# Side-chain changes at the interface of a nanobody and a transglutaminase-like domain protein

The target is a bacterial transglutaminase-like N-terminal domain-containing protein from Alphaproteobacteria.

Target sequence: MPSVTITHATVYHYRTEVSLGPHRLMVRPRETRDLILTSFDLEISPKARIDWSHDVAGNAVATAQFDTNTTTLSIRSCARVELRAPVWPVFPIAAAAASYPFV

Starting nanobody, numbered sequentially along the chain: QVQLAETGGGLVQPGGARTLSCAASESLDNLPFGGWYRQAPGKPRELVAEILSNGNTLYGDSLKGRFTISRDNAANTVNLQMNNLAPEDTALYYCNALFQGGIRYRLYWGQGTQVTVSS

Modelled complex:
């Protein structure tokens, strides 16, 4: 089974301490019949209170609230998904090799 | 390390009911989300139900109305009530849950519990 790791990293540095407003994060892929979420890690610094909800497409959305001022905001996530199929998995490599449109 | 343990599986007759429980080794107070999944032989794993910290729930497309997910913070469990079971509900049922430790959130899975629906 092919597996895909999806990563997100956003790091902000501020000249002085700032007060952070709410941050809306879309960091968890929606599971489907052919896509299974096998692991998920999220790191948010400084420590946040997080409210979780679903959007209309079923994606999990985190809204982070912060109580502290900070000079650095760091948001990192890592999700591992498996592509599941009733037959042989098809990698996009053959399609990319046959069509090379973006370089 | 967080541990999740499913219980409540077993053999049930068609039309019967069953409650699955997912017990956690860490507190489920302020649990960001948790859910139940199932996998029948030869089929992909699918979402059965998910419950969020605000109490909102999401169910798999074919399962609405028969299954109910709930959280019992006193027992430290996430539960799945299954009603009017049919042979098509035969599967290995897994729970998962996201836990916070400090600035980190991590998804954990249970080992699974088998539900078999047969006459």
């Amino acid at each position: 089974m092919p597996s895909v790791t999806i990563t997100h990293a956003t790091v902000y540095h501020y000249r002085t301490e700032v007060s952070l407003g709410p941050h809306r994060l879309m960091v968890r892929p929606r599971e489907t019949r052919d896509l299974i979420l096998t692991s998920f890690d999220l790191e948010i610094s400084p420590k946040a209170r997080i409210d979780w909800s679903h959007d209309v497409a079923g994606n999990a959305v985190a809204t982070a609230q912060f109580d502290t001022n900070t000079t650095t905001l760091s948001i990192r996530s890592c999700a591992r998904v498996e592509l599941r199929a009733p037959v042989w998995p098809v990698f996009p490599i053959a399609a990319a090799a046959a069509s090379y449109p973006f370089v | 390390q967080v541990q999740l343990a499913e219980t409540g599986g077993g053999l049930v007759q068609p039309g019967g009911a069953r409650t699955l429980s997912c017990a956690a080794s860490e507190s489920l107070d302020n649990l960001p989300f948790g859910g139940w999944y199932r996998q029948a032989p030869g089929k992909p794993r699918e979402l059965v139900a998910e419950i969020l910290s605000n109490g909102n729930t999401l169910y798999g497309d074919s399962l609405k109305g028969r299954f109910t997910i709930s959280r019992d913070n006193a027992a430290n469990t996430v539960n799945l009530q299954m009603n009017n079971l049919a042979p098509e509900d035969t599967a290995l049922y897994y729970c998962n849950a996201l836990f916070q430790g400090g600035i980190r959130y991590r998804l954990y899975w249970g080992q699974g519990t088998q539900v078999t629906v047969s006459s």

All structures, and the effect of every change, come from computational prediction rather than measurement.

## CDR3 and the surface around target W52

The first mutant, L98I with Y105R in CDR3, is predicted to bind far worse than the starting design, which remains the incumbent. Binder I98 touches target F40 and W52, as leucine does. Binder R105 keeps the backbone hydrogen bond to target L42 and adds a bond to the A48 backbone, but no longer packs against L42. Placing a charge on this hydrophobic patch may be the cost, although the two changes are not separated.

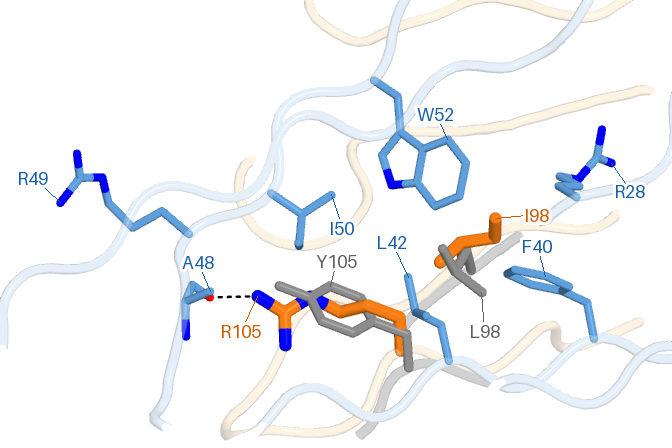
Y105R and L98I near target F40, L42, A48, I50 and W52, with old side chains in gray, new ones in orange and target residues in blue. In every panel, a dashed line is a polar contact in that particular model; the text follows the consensus of the predictions, so the two can differ.

Combining L52E in CDR2 with R106Y in CDR3 is predicted to impair binding severely. Binder residue 52 shifts from target S53 and H54 to W52 and S53, bringing a carboxylate beside an indole ring. Binder Y106 rests against target D41 but cannot replace arginine's salt bridge. Either change could account for the loss.

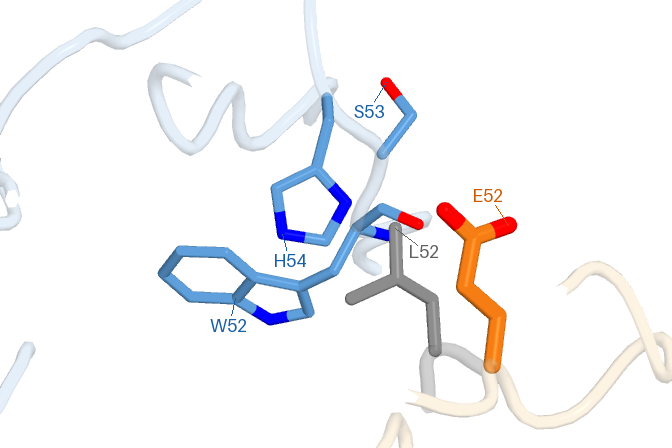
L52E beside target W52, S53 and H54.

With L52I and L98Y, predicted binding is essentially unchanged, and the incumbent stays. Binder I52 adds target W52 to its contacts with S53 and H54, while binder Y98 lies against target F40 and W52 like the leucine it replaces. There appears to be room for a ring at position 98.

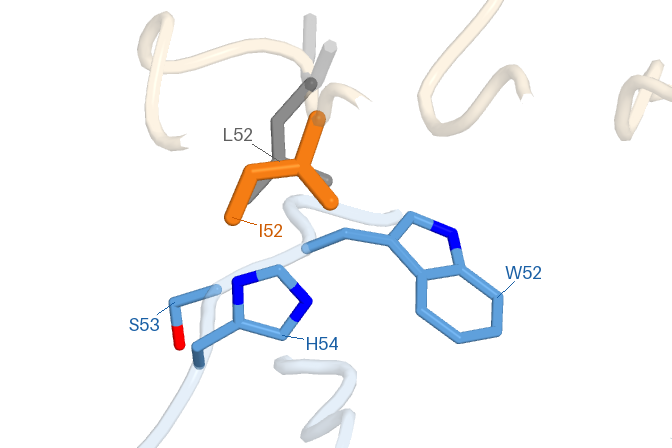
L52I with target W52, S53 and H54.

The mutant carrying F33Y in CDR1 and G102Y in CDR3 underperforms in silico. Binder F33 packs against target R28 and W52, whereas Y33 here only grazes R28. Binder Y102 makes fuller contact with target K47 than glycine does, but framework Y37 loses its hydrogen bond to target E31. The lost contacts may outweigh the new packing.

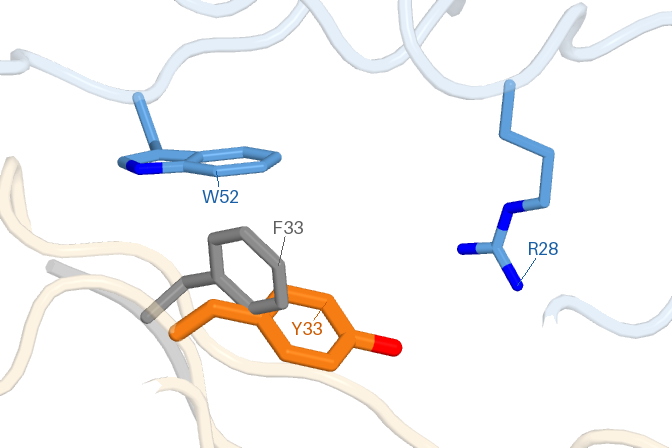
F33Y next to target R28 and W52.

Predicted binding is far weaker with the CDR3 changes R106H and L107P, and the mutant cannot be placed reliably on the target. In the incumbent, R106 forms a salt bridge with target D41, while L107 packs against target L37, S39 and F40 and shares a backbone hydrogen bond with F40. Proline lacks an amide hydrogen and fits poorly in a strand, so it plausibly disrupts this pairing. Histidine would also supply little of arginine's charge.

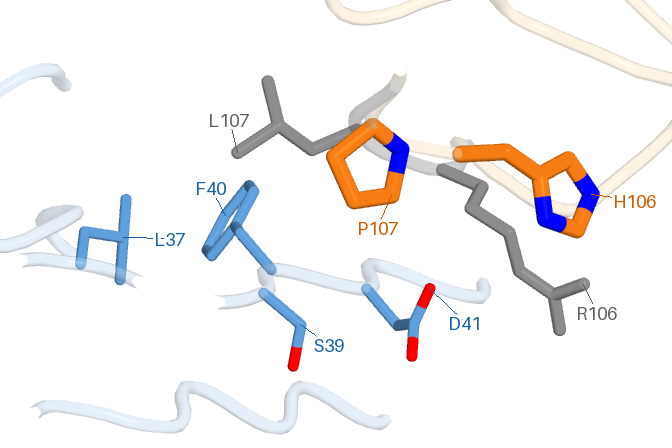
R106H and L107P with target L37, S39, F40 and D41.

L52F together with I103N in CDR3 performs about as well as the incumbent in silico and is not kept. The larger binder F52 reaches target W52 and A60 as well as S53 and H54, though binder E50 loses its hydrogen bond to H54. Binder N103 preserves the backbone pairing with target I44 but gives up packing against E43 and I44. Gains at one site may offset losses at the other.

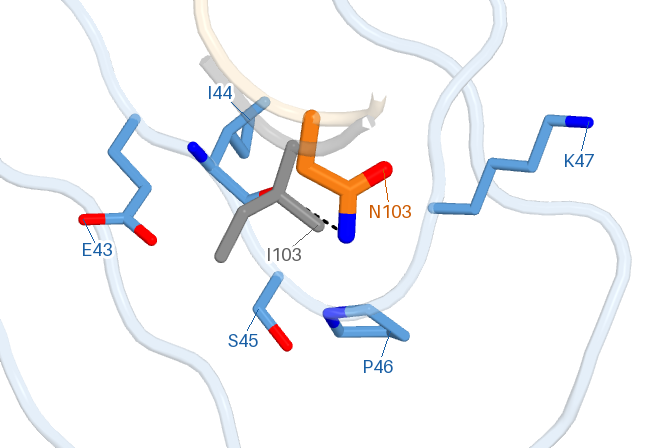
I103N along the target segment from E43 to K47.

P32Y in CDR1 and E50Y in CDR2 are together predicted to impair binding greatly. No dependable bound arrangement emerges, so only the old contacts offer clues. Binder P32 sits against target W52, and binder E50 makes a salt bridge with target R28 and a hydrogen bond with H54. The tyrosines remove that charge pair and add bulk at both sites, either of which could be harmful.

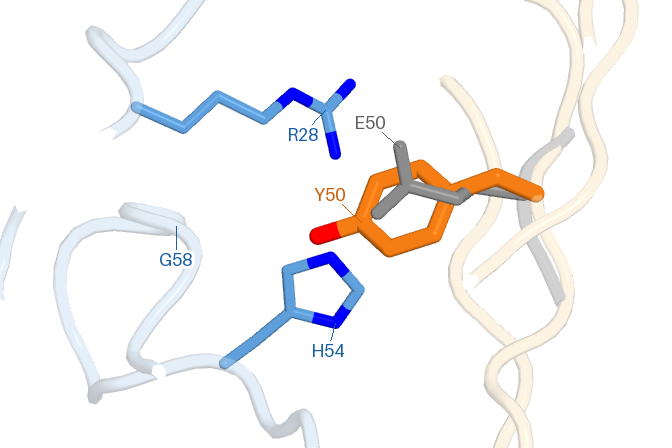
E50Y, laid onto the earlier design's pose, near target R28, H54 and G58.

The L98N and R106F mutant also underperforms by a wide margin in silico, and its placement is uncertain. Asparagine puts a polar amide where binder L98 meets the rings of target F40 and W52, a likely mismatch. Phenylalanine at 106 simultaneously removes the charge facing target D41.

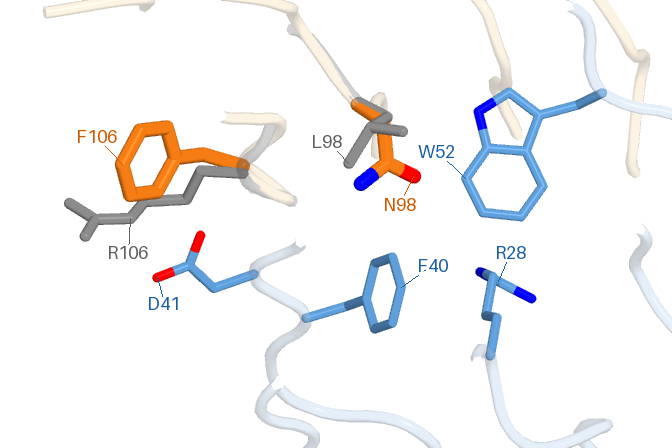
L98N and R106F with target R28, F40, D41 and W52.

Pairing L58A in CDR2 with R106V leaves predicted binding about the same, so the starting design stays. Binder residue 58 only brushes target H54 before and after. Binder V106 loses the salt bridge to target D41, and the bridge from binder R104 to target E43 goes too, while the framework gains some packing. These bridges therefore seem dispensable, suggesting that the earlier losses involving position 106 arise from the partner changes or from placing a ring there.

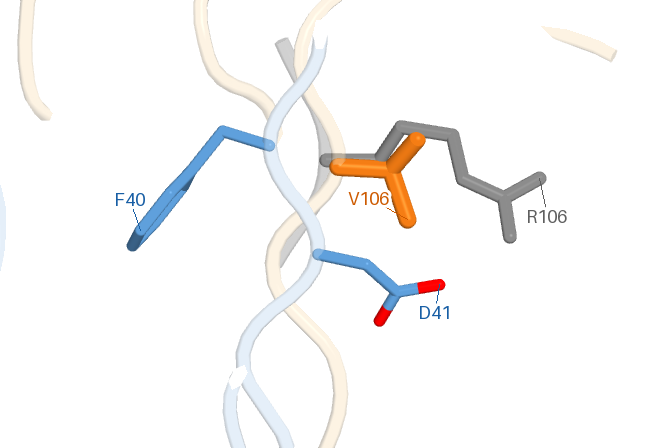
R106V beside target F40 and D41.

## The paired strand and the neighbouring CDR1 and CDR2 loops

F33Y with Y105F roughly matches the incumbent in silico and is not carried forward. Binder F105 retains the backbone bond to target L42 and the packing against L42 and I50, so the tyrosine hydroxyl appears unnecessary. Binder Y33 touches target R28 but leaves W52, which instead gains contacts from binder L52 and S53.

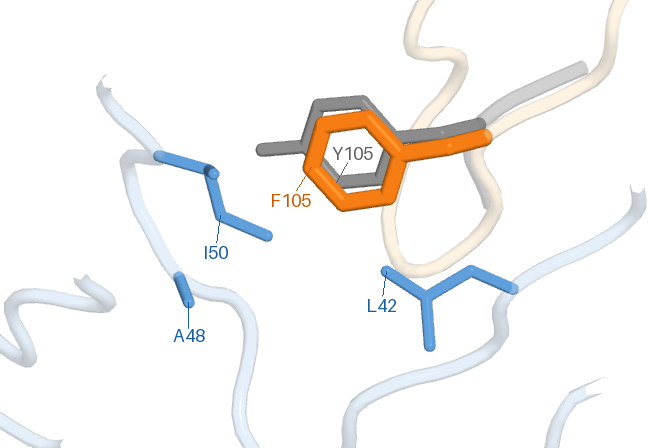
Y105F near target L42, A48 and I50.

The CDR3 pair G102K and L107G is predicted to bind much worse, with no trustworthy model of the complex. Glycine at 107 removes the side chain that covers target L37, S39 and F40, and probably loosens the paired backbone. Lysine at 102 could also be repelled by nearby target K47.

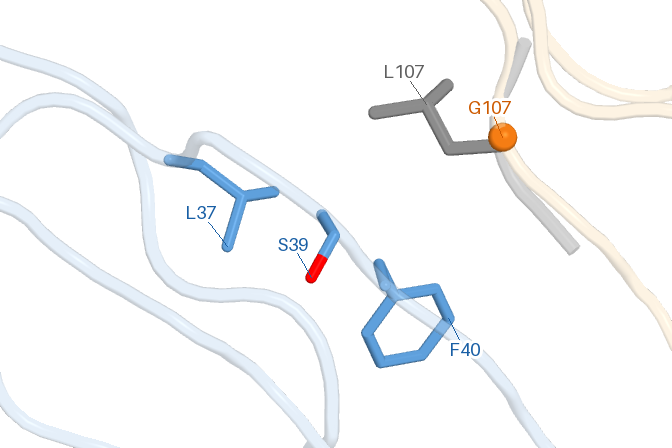
L107G with target L37, S39 and F40.

The mutant combining P32A with Y105F outperforms the starting design in silico and becomes the incumbent. Both positions keep their partners: binder A32 touches target W52, and binder F105 touches target L42 and I50. The gains appear in CDR2, where binder L52 packs against target W52, binder S53 bonds to the W52 backbone, and binder N54 meets target S53. Removing proline may let the neighbouring loops settle closer. However, the gains at W52 also occur in the neutral F33Y and Y105F mutant, so the contacts explain the result only in part.

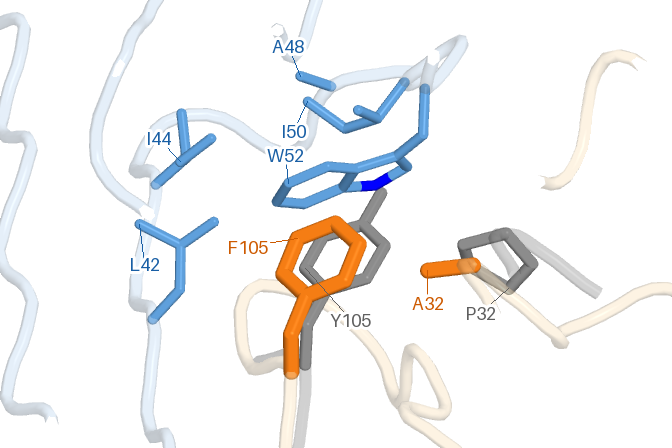
P32A and Y105F with target L42, I44, A48, I50 and W52.

Adding L52H and L98F is predicted to improve binding further, and both changes are kept. Binder H52 retains leucine's contacts with target W52, S53 and H54 and makes its own hydrogen bond to the W52 backbone, while binder S53 and E50 lose their hydrogen bonds to target W52 and H54, respectively. Binder F98 sets a ring against target F40 and W52. Aromatic packing and histidine's ability to both pack and bond are plausible contributors, but neither is tested alone.

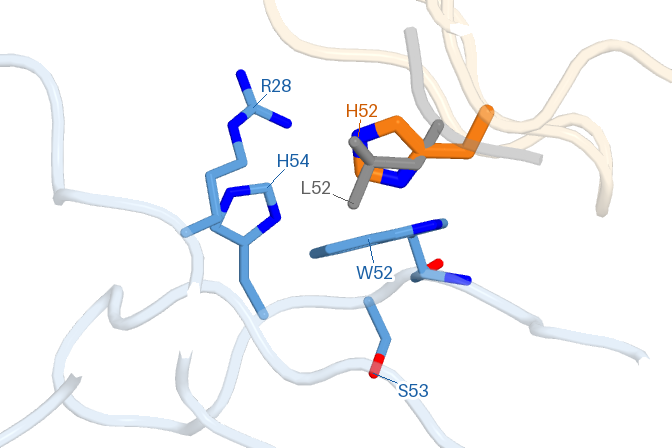
L52H among target R28, W52, S53 and H54.

With the CDR1 changes L31M and F33Y, predicted binding is stronger, and this mutant becomes the incumbent. The contacts do not show why. Binder residue 31 has no persistent target contact in either form, and binder Y33 packs against target R28 and W52 just as F33 does. Tyrosine loses the W52 contact in both earlier F33Y mutants, so its fit may depend on the surrounding residues.

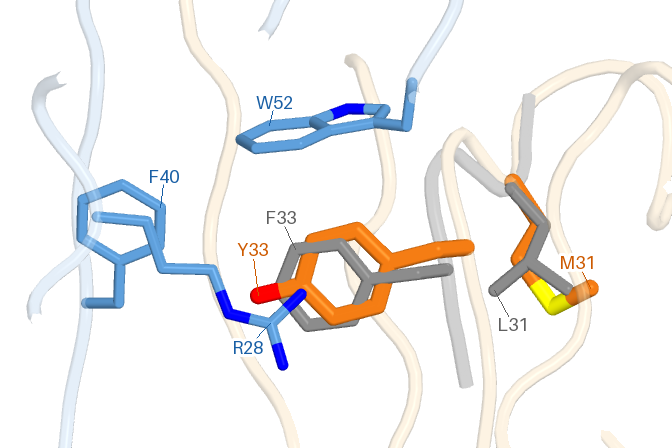
L31M and F33Y with target R28, F40 and W52.

## CDR3 along target L37 to I50

Q100A and L107A, both in CDR3, are predicted to impair binding sharply and leave the binder's position unresolved. In the incumbent, Q100 bonds to the backbone of target A48, and L107 packs against target L37 and F40. Alanine has neither a polar side chain nor leucine's reach. Every mutant that replaces L107 fares badly, which points to a need for its hydrophobic bulk, though each carries a second change.

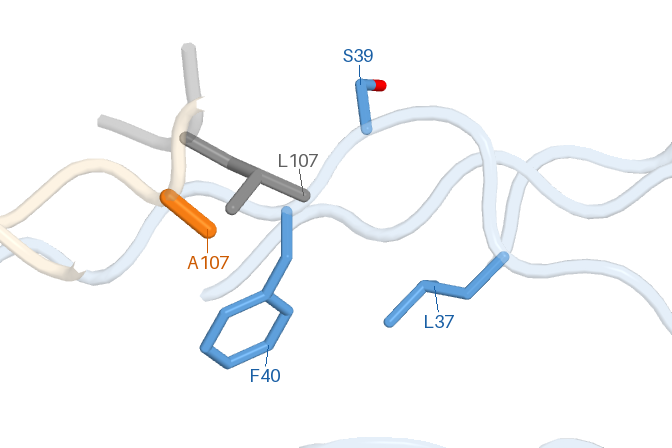
L107A beside target L37, S39 and F40.

The A32Y and I103N mutant is predicted to bind far worse than the incumbent. Where binder A32 now only skims target W52, Y32 packs against I50 and W52 and bonds to the I50 backbone. Binder Y33 and H52 both lose contact with target W52, suggesting that the new ring displaces them. Binder N103 keeps its backbone bond to target I44 but sheds packing against E43, I44 and S45. Since I103N appears earlier in a neutral mutant, and both Y32 mutants fare badly, the tyrosine is the likelier cause.

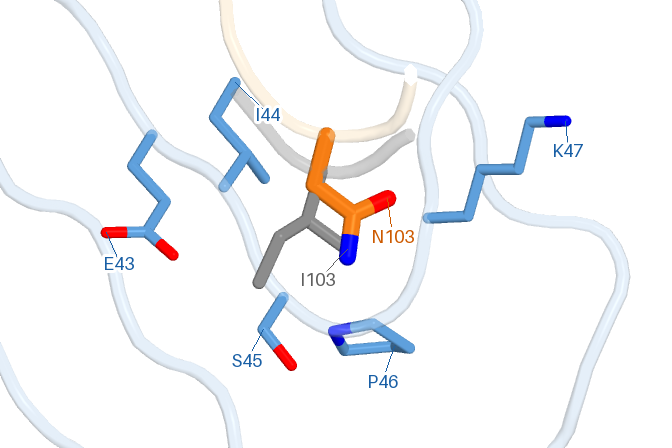
I103N with target E43, I44, S45, P46 and K47.

Predicted binding is much weaker with L58I and F105R. Binder I58 maintains the contact with target H54. Binder R105 again reaches the backbone of target A48 and stops packing against L42, while binder Q100 loses its bond to target A48 and binder I103 its backbone pairing with target I44. Both R105 mutants fall far behind with only a conservative second change, which implicates the arginine.

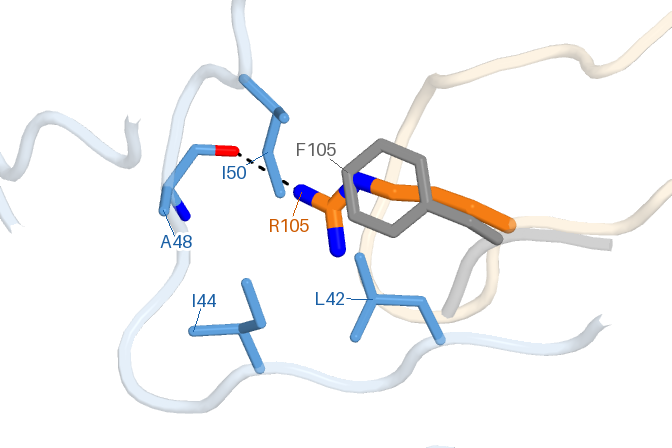
F105R near target L42, I44, A48 and I50.

## The interface as a whole

The best design carries L31M, P32A, F33Y, L52H, L98F and Y105F. It is predicted to bind far better than the starting nanobody, and its interface is modelled with confidence.

Final sequence: QVQLAETGGGLVQPGGARTLSCAASESLDNMAYGGWYRQAPGKPRELVAEIHSNGNTLYGDSLKGRFTISRDNAANTVNLQMNNLAPEDTALYYCNAFFQGGIRFRLYWGQGTQVTVSS

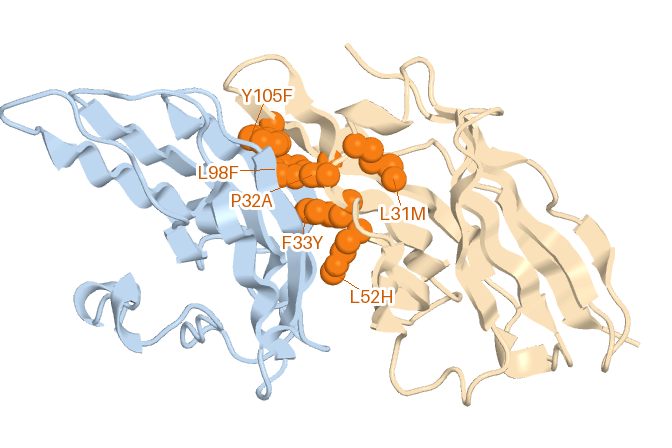
The final complex, with the target in pale blue, the binder in pale orange and the side chains that differ from the start as orange spheres.

The predictions favor a binder whose CDR3 pairs with a target strand, with backbone hydrogen bonds from binder positions 103, 105 and 107 to target I44, L42 and F40. Hydrophobic side chains accompany this pairing: leucine at 107, an aromatic ring at 105 and, less strictly, isoleucine at 103. The intervening binder R104 and R106 form salt bridges with target E43 and D41, but these appear to matter less.

Around target W52, the favored binder has phenylalanine at 98, histidine at 52, a small residue at 32 and a ring at 33 that reaches both target R28 and W52. It also retains the salt bridge from binder E50 to target R28 and the hydrogen bond from binder Q100 to the target A48 backbone.

The predictions disfavor proline or very small residues at binder position 107, arginine at 105 and tyrosine at 32. More tentatively, they disfavor glutamate at 52, asparagine at 98, tyrosine at 50, rings at 106 and large residues at 102. Because all changes come in pairs, each of these single-position preferences remains an inference.